Side-chain swaps in a nanobody against a bacterial RNA-binding protein

The target is an RNA-binding protein from the Bacteroidota/Chlorobiota group.

Target sequence: MVSGSYKSPQPLKEVFNNLISGLGWEELVKQERVPELWKEIVGDRIAEKAGYVRFENGILFIRVDSSVWRSELFLRKESFKNEINKRYGSKIVDEIVIR

Starting nanobody, numbered sequentially along the chain: QVQLVESGGGLVQAGGSLRLSCAASGRRWHAIIVGWFRQAPGKEREIVGAIFSSGRKTYYADSVRGRVTISRDYAQNTVYLQMNSLKPEDTAVYYCAALILTEDSPPSNDELYDYWGQGTQVTVSS

Backbone model:
Amino acid sequence: MVSGSYKSPQPLKEVFNNLISGLGWEELVKQERVPELWKEIVGDRIAEKAGYVRFENGILFIRVDSSVWRSELFLRKESFKNEINKRYGSKIVDEIVIR
Amino acid sequence: QVQLVESGGGLVQAGGSLRLSCAASGRRWHAIIVGWFRQAPGKEREIVGAIFSSGRKTYYADSVRGRVTISRDYAQNTVYLQMNSLKPEDTAVYYCAALILTEDSPPSNDELYDYWGQGTQVTVSS
Repeated sequence: MVSGSYKSPQPLKEVFNNLISGLGWEELVKQERVPELWKEIVGDRIAEKAGYVRFENGILFIRVDSSVWRSELFLRKESFKNEINKRYGSKIVDEIVIR
Repeated sequence: QVQLVESGGGLVQAGGSLRLSCAASGRRWHAIIVGWFRQAPGKEREIVGAIFSSGRKTYYADSVRGRVTISRDYAQNTVYLQMNSLKPEDTAVYYCAALILTEDSPPSNDELYDYWGQGTQVTVSS
């Protein structure tokens, strides 16, 4: 249909949902959301200590240069995994690797 | 509230280059995707390209592929659209917009994210 279904401004959320669907980016968006969700859970102060946060194939990779912060995050990694999966609504994170 | 502001447009001859900027103002926010769009006179608004916040993946529309590059400056929270080899058909108002994280429905910001900015005019003369 060339025109005429709807003429009103589209909400940006709808614009991006159409973009994601049209490009087949649903999995990639998941890969971006999980790191951001972790950063939201731990807060800005802790997130700033991570030099690298990436999610692929069920694994959340977190690199932390400070040995003190690395130890603190390691002690809590199962808690982080459980909270991410709870907020996401399914088991999306299988493992957290902190290095 | 978060407001995205486009800048860097202008008049340029065909074959020329321009770099557009998209900067956030107001509160901090975490984008997942930032997109560039354009609307030529008498046409619908269309995607030009998009970048993930991580920078790992980009998309460019076929009409601009090979001539544009999207990049970002994390320190300044700014996203750029570098346009080269500009053609008269690139004449349009250019807009940026972002998809942000809303997993737990933070204060509803639908109105903030439903607002297109004023855009920045790019005019390419032959």

Every structure and binding outcome here is computed, not measured.

Step 1 is A98P+D114N, in the binder's CDR3. Ala98 grazes target Phe16, and Asp114 rests on target Pro11. The interaction is predicted to be undisturbed, and the starting design remains the parent. The pose shifts, with both new residues brushing target Leu12, so these edge contacts seem to allow some variation.

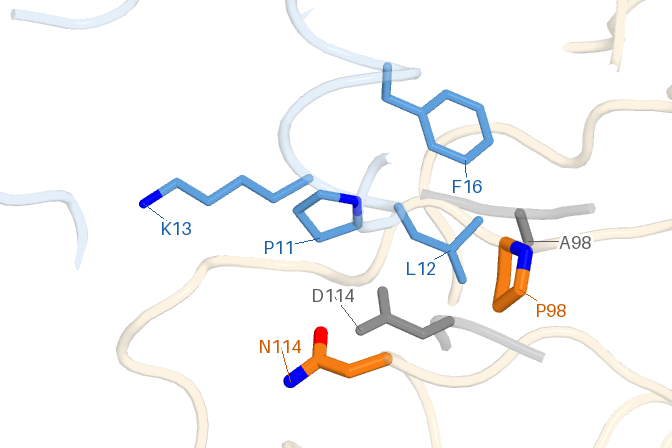
D114N and A98P near target Pro11, Leu12, Lys13 and Phe16, with old side chains gray, new ones orange and target residues blue. Here and below, any dashes link polar atoms that lie close in one sampled model; only those that persist from model to model count as bonds in the text.

Step 2 is G35D+Y113I. Gly35 in CDR1 lightly touches target Phe16, and Tyr113 in CDR3 skims target Leu12. The variant is predicted to bind much less strongly and is dropped. No reliable pose emerges; a carboxylate beside the phenyl ring may be costly.

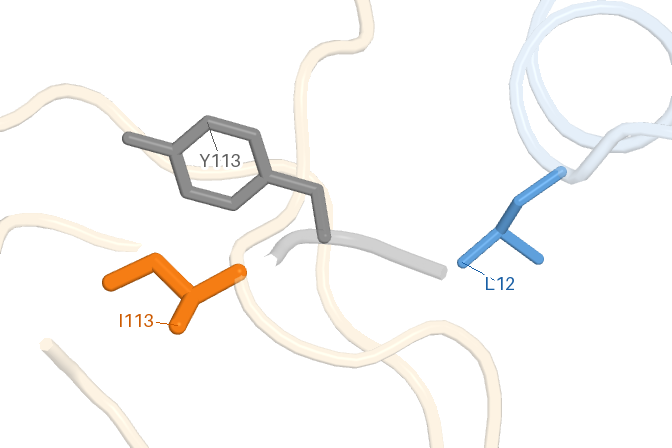
Y113I beside target Leu12.

Step 3 is F52V+K57I+E103D. In CDR2, Phe52 lies against target Trp25, Leu28, Val29 and Glu32, and Lys57 against Trp25 and Leu28. Glu103 in CDR3 pairs with target Arg33. For predicted binding, the swaps are beneficial, and this becomes the parent. Val52 gives up Val29, Ile57 keeps the lysine's partners, and Asp103 loses the salt bridge and sits near the like-charged target Glu40. Binder Ser53 gains a hydrogen bond to target Glu32, while binder His30 and Ile32 add packing. Compact hydrophobic groups may suit the Trp25 patch, though no swap is isolated.

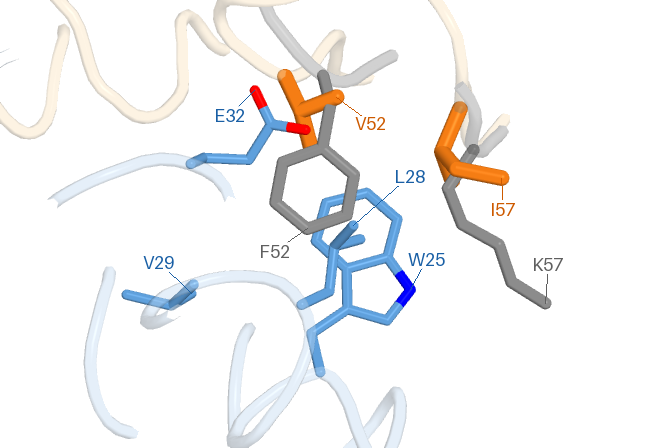
F52V and K57I with target Trp25, Leu28, Val29 and Glu32.

Step 4 is R28N+L101I+Y113E. Arg28 in CDR1 forms a salt bridge with target Asp44, Leu101 in CDR3 contacts target Glu36, Leu37 and Glu40, and Tyr113 skims target Leu12. Modelled binding deteriorates sharply versus the parent, which stays. The binder cannot be placed with confidence. Losing the Arg28 charge is one plausible cause.

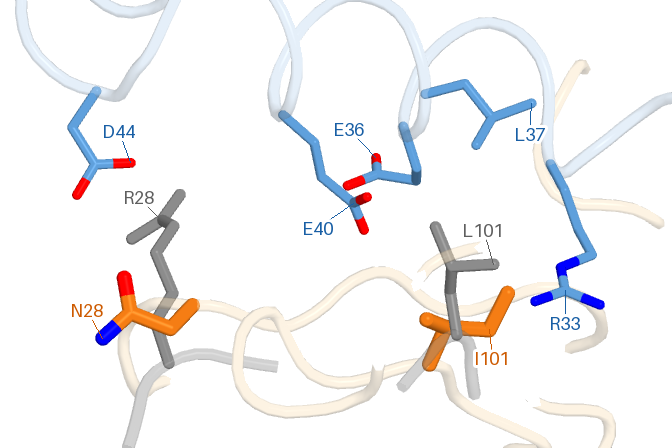
L101I and R28N with target Arg33, Glu36, Leu37, Glu40 and Asp44.

Step 5 is Y59D+L101P+Y113F. Tyr59 in CDR2 covers target Leu23 and Trp25, while Leu101 and Tyr113 sit as before. The complex is expected to be far looser than with the parent, and the swaps are discarded. The pose is uncertain, but aspartate would be a poor cover for that hydrophobic pair.

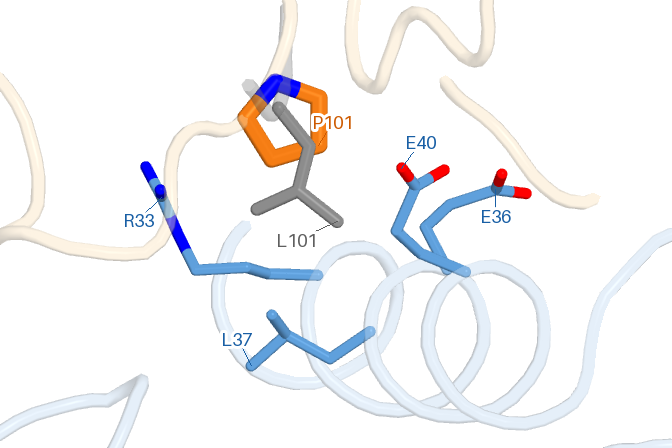
L101P, laid onto the parent's pose, with target Arg33, Glu36, Leu37 and Glu40.

Step 6 is G35S+D114E. Gly35 just reaches target Phe16, and Asp114 now only brushes target Pro11 and Leu12. Due to these swaps, the predicted interaction is badly undermined, so the parent stands. Ser35 presses on Phe16 and Glu114 bonds to the Leu12 backbone, but the pose shifts and CDR1 loses packing on target Arg33, Glu36 and Lys39. The extra bulk may push the binder out of register.

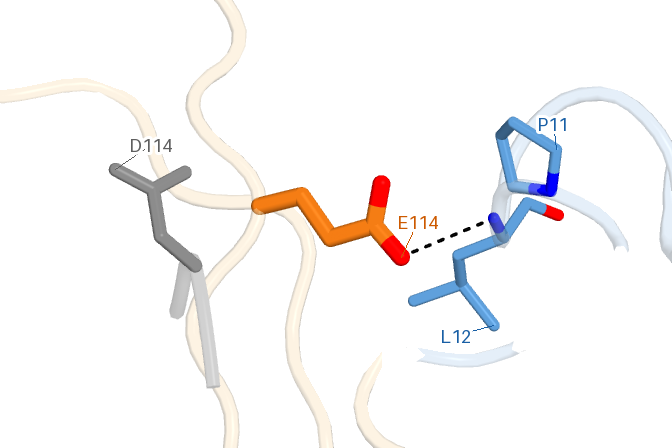
D114E with target Pro11 and Leu12.

Step 7 is H30G+L101P+L112T. His30 in CDR1 hydrogen-bonds to target Glu36 and leans on Lys39 and Glu40. Leu101 lies on the same helix, and Leu112 in CDR3 has no lasting contact. The variant is predicted to bind less strongly and is set aside. Gly30 holds nothing and Pro101 meets only target Arg33, which likely loosens the modelled grip on this helix.

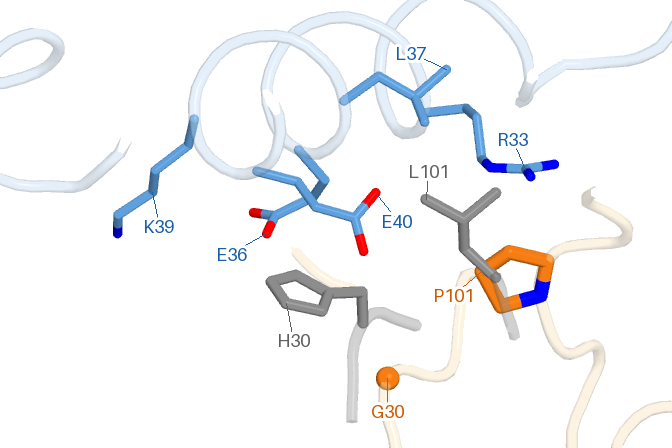
L101P and H30G with target Arg33, Glu36, Leu37, Lys39 and Glu40.

Step 8 is I32D+P107T. Ile32 in CDR1 sits against target Glu32, Arg33 and Glu36, whereas Pro107 in CDR3 makes no regular contact. For modelled binding, the pair is very harmful and is not kept. No dependable pose results, perhaps because the two glutamates repel the aspartate.

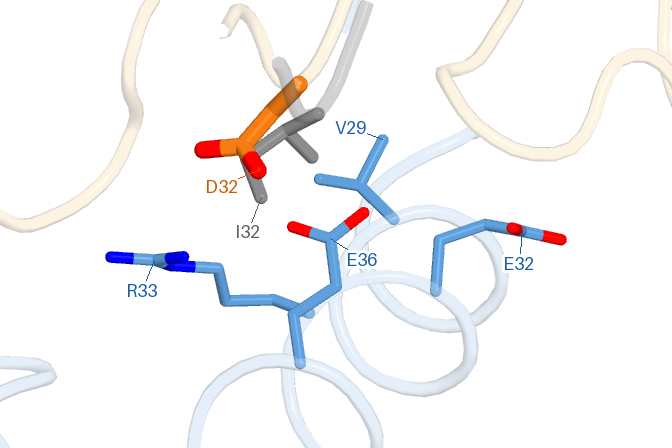
I32D with target Val29, Glu32, Arg33 and Glu36.

Step 9 is R27N+S53N+Y113E. Arg27 in CDR1 has no steady partner, Ser53 bonds to target Glu32 and touches Glu36, and Tyr113 skims target Leu12. Predicted binding falls far below the parent's, and the parent stays. The placement is unresolved. Asparagine may be too large at 53, although every variant replacing Tyr113 also lacks a reliable pose.

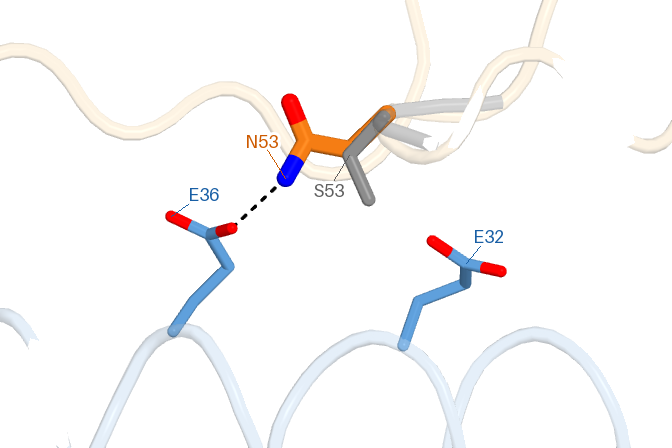
S53N with target Glu32 and Glu36.

Step 10 is A50F+L101N+D104W. Ala50 in CDR2 touches target Trp25. In CDR3, Leu101 contacts target Glu36, Leu37 and Glu40, and Asp104 grazes target Arg87. The complex is expected to be looser, so the parent is retained. Phe50 adds target Phe16, but the pose shifts, Asn101 and Trp104 have no stable partners, and binder Ile33 leaves Trp25. The new ring may displace existing packing.

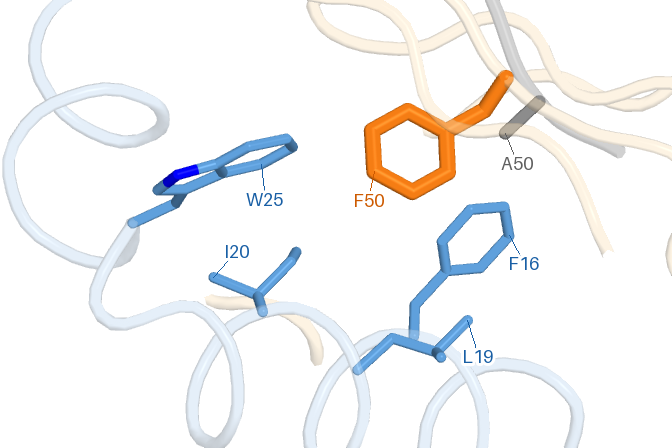
A50F with target Phe16, Leu19, Ile20 and Trp25.

Step 11 is L99D+L112S, in CDR3. Leu99 lies on target Phe16, and Leu112 has no lasting contact. The swaps are predicted to undermine the interaction severely and are dropped. No trustworthy pose is found, plausibly because a charge replaces the hydrophobic cover on Phe16.

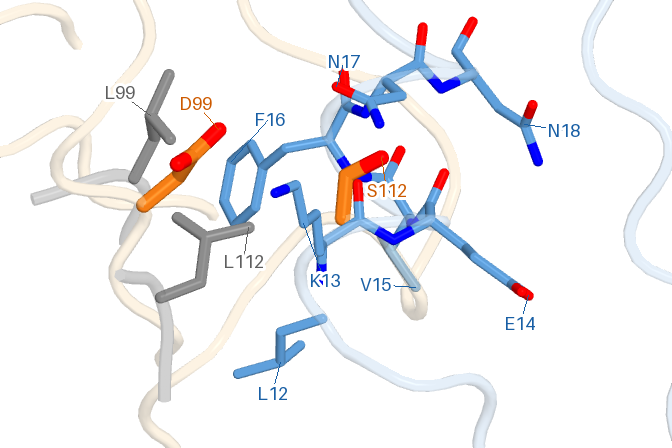
L99D and L112S, laid onto the parent's pose, with target Leu12 through Asn18.

Step 12 is S54D+S105P. Ser54 in CDR2 bonds to target Glu32 through both backbone and side chain, and Ser105 in CDR3 brushes target Arg87. The variant is expected to bind far less strongly and is left behind. Neither new residue holds the target, and binder His30 loses its bond to target Glu36. Replacing a donor with an acid likely drives the loop off Glu32.

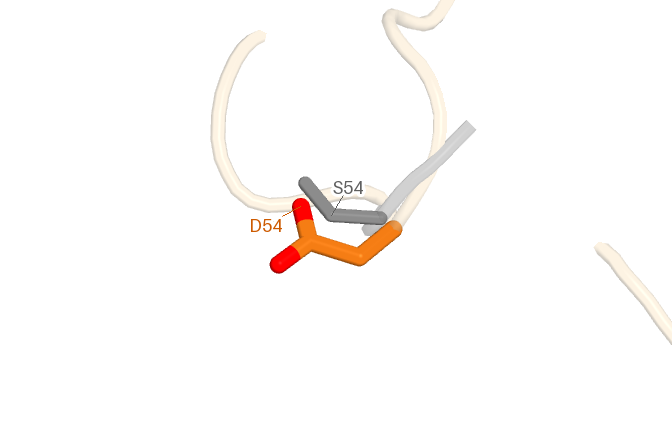
S54D, with the old binder laid onto the new pose and no target residue near enough to draw.

Step 13 is H30R+P107M. His30 bonds to target Glu36 and leans on Lys39 and Glu40, while Pro107 has no regular partner. For predicted binding, the pair is beneficial, and it becomes the parent. Arg30 forms salt bridges with target Glu36, Glu40 and Asp44 and bonds to the Lys39 backbone. Met107 makes no steady contact, so the long, positive side chain in this acidic cluster is the likelier cause, though it is not tested alone.

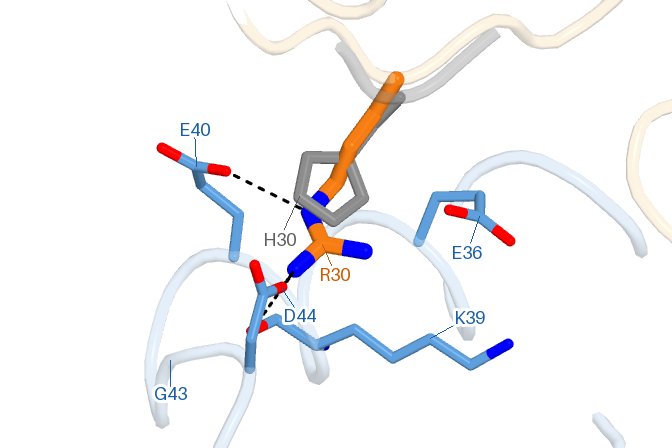
H30R with target Glu36, Lys39, Glu40, Gly43 and Asp44.

Step 14 is I32T+Y59T+L101V. Ile32 now contacts target Arg33 and Glu36, Tyr59 covers target Leu23 and Trp25, and Leu101 spans target Glu36, Leu37 and Glu40. Computed binding deteriorates greatly versus the parent, which stays. Thr59 keeps its partners, but Thr32 trades Glu36 for Val29 and Val101 loses Glu40. Smaller side chains probably fill the interface less well.

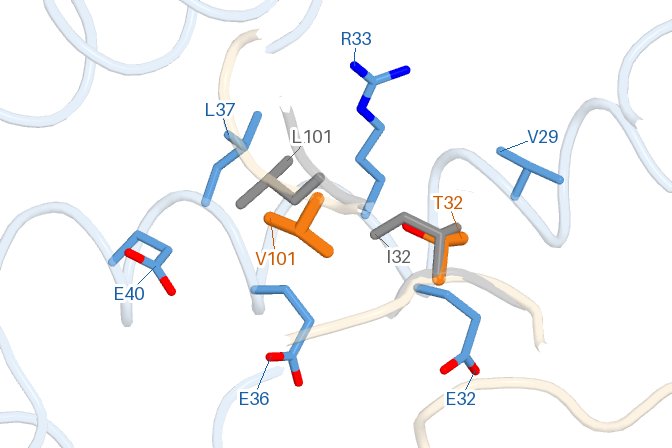
L101V and I32T with target Val29, Glu32, Arg33, Glu36, Leu37 and Glu40.

Step 15 is I33T+G35Q, in CDR1. Ile33 nestles among target Phe16, Ile20 and Trp25, with Gly35 at the edge of Phe16. The complex is predicted to be much looser, and the pair is discarded. There is no convincing pose. Both swaps bring polar groups to a hydrophobic surface, and glutamine may also crowd it.

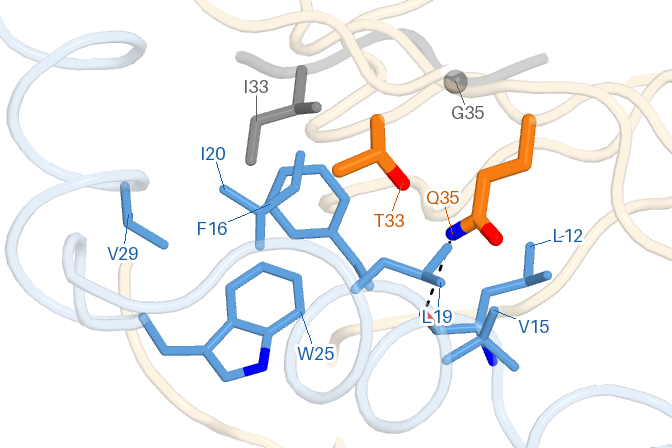
I33T and G35Q with target Leu12, Val15, Phe16, Leu19, Ile20, Trp25 and Val29.

Step 16 is A98L+Y115D, in CDR3. Ala98 grazes target Phe16, and Tyr115 grazes target Leu12. Due to the swaps, the modelled interaction is heavily undermined, and the parent holds. The local contacts persist and do not explain this. Farther off, binder Arg28 loses packing on target Asp44 and Arg30 loses its backbone bond to target Lys39.

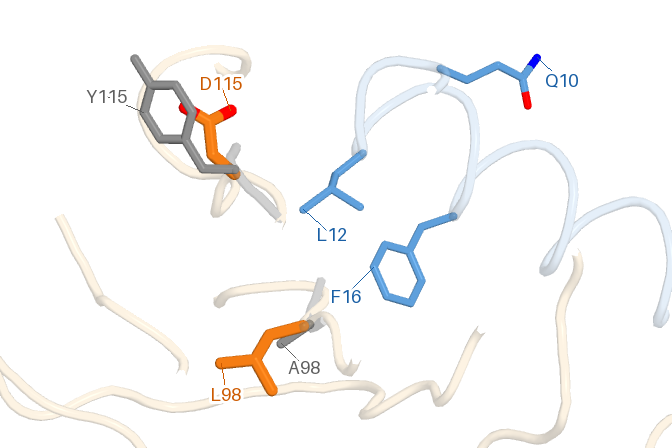
A98L and Y115D with target Gln10, Leu12 and Phe16.

Step 17 is V52R+S53H+T58W, in CDR2. Val52 contacts target Trp25, Leu28 and Glu32, Ser53 bonds to Glu32, and Thr58 skims Trp25. The variant is predicted to bind much less strongly and is not adopted. Its pose is undetermined; the larger side chains may overfill a close-fitting loop.

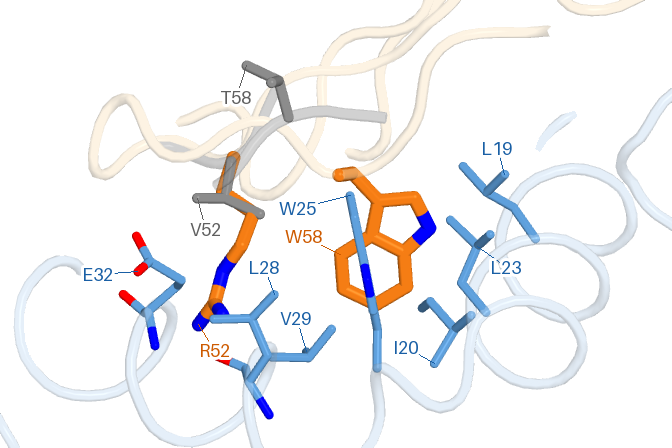
V52R and T58W, laid onto the parent's pose, with target Leu19, Ile20, Leu23, Trp25, Leu28, Val29 and Glu32.

Step 18 is A31P+A98V. Ala31 in CDR1 has no stable contact, and Ala98 grazes target Phe16. For predicted binding, the pair is very harmful and is dropped. Val98 still grazes Phe16, but binder Arg28 loses its salt bridge to target Asp44, and Arg30 its bond to target Lys39. Proline may reshape CDR1, though step 16 shows similar losses with another larger residue at 98.

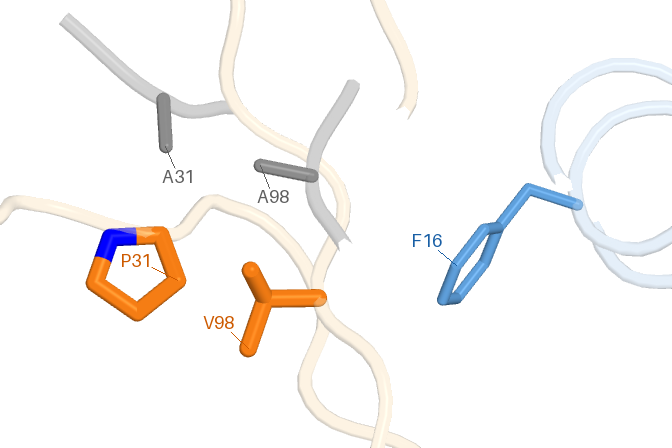
A98V and A31P with target Phe16.

Step 19 is I32V+Y59H+D110R. Ile32 contacts target Arg33 and Glu36, Tyr59 covers target Leu23 and Trp25, and Asp110 in CDR3 brushes target Lys13. Modelled binding drops steeply versus the parent, which stays. The pose shifts, Val32 moves to target Val29 and Glu32, His59 keeps its partners, and Arg110 finds none. Reduced hydrophobic bulk, or a positive charge near Lys13, may be responsible.

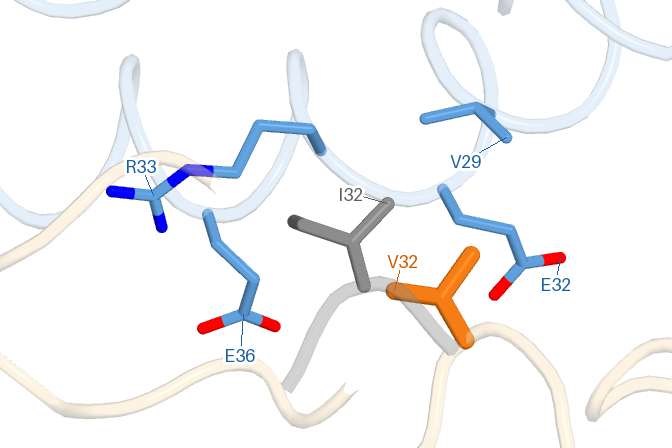
I32V with target Val29, Glu32, Arg33 and Glu36.

The best design comes from step 13 and carries H30R+F52V+K57I+E103D+P107M. It has a confidently modelled interface and is predicted to bind far better than the start.

Final sequence: QVQLVESGGGLVQAGGSLRLSCAASGRRWRAIIVGWFRQAPGKEREIVGAIVSSGRITYYADSVRGRVTISRDYAQNTVYLQMNSLKPEDTAVYYCAALILTDDSPMSNDELYDYWGQGTQVTVSS

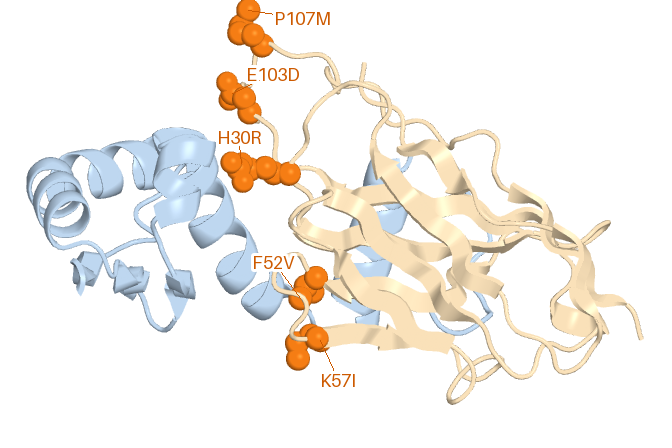
The final complex, with the target pale blue, the binder pale orange and side chains that differ from the start as orange spheres.

The predictions favor a binder that covers two kinds of target surface. The hydrophobic face, from Leu12 and Phe16 to Trp25 and Leu28, suits nonpolar or aromatic side chains: binder Ile33, Val52, Ile57, Tyr59, Ala97 and Leu99, with framework Phe37, Ile47 and Trp116. The acidic stretch suits positive charges and donors: binder Arg28 and Arg30 for target Glu36, Glu40 and Asp44, and binder Ser53, Ser54 and Arg56 for target Glu32. Binder Ile32 and Leu101 pack along that same helix and appear to need their size and shape.

The predictions disfavor acids at binder positions 32, 54, 59 and 99, added bulk at 35, 50 and 53, leucine or valine at 98, and replacing Tyr113 despite its light contact. Because every step combines swaps, each of these preferences is an inference.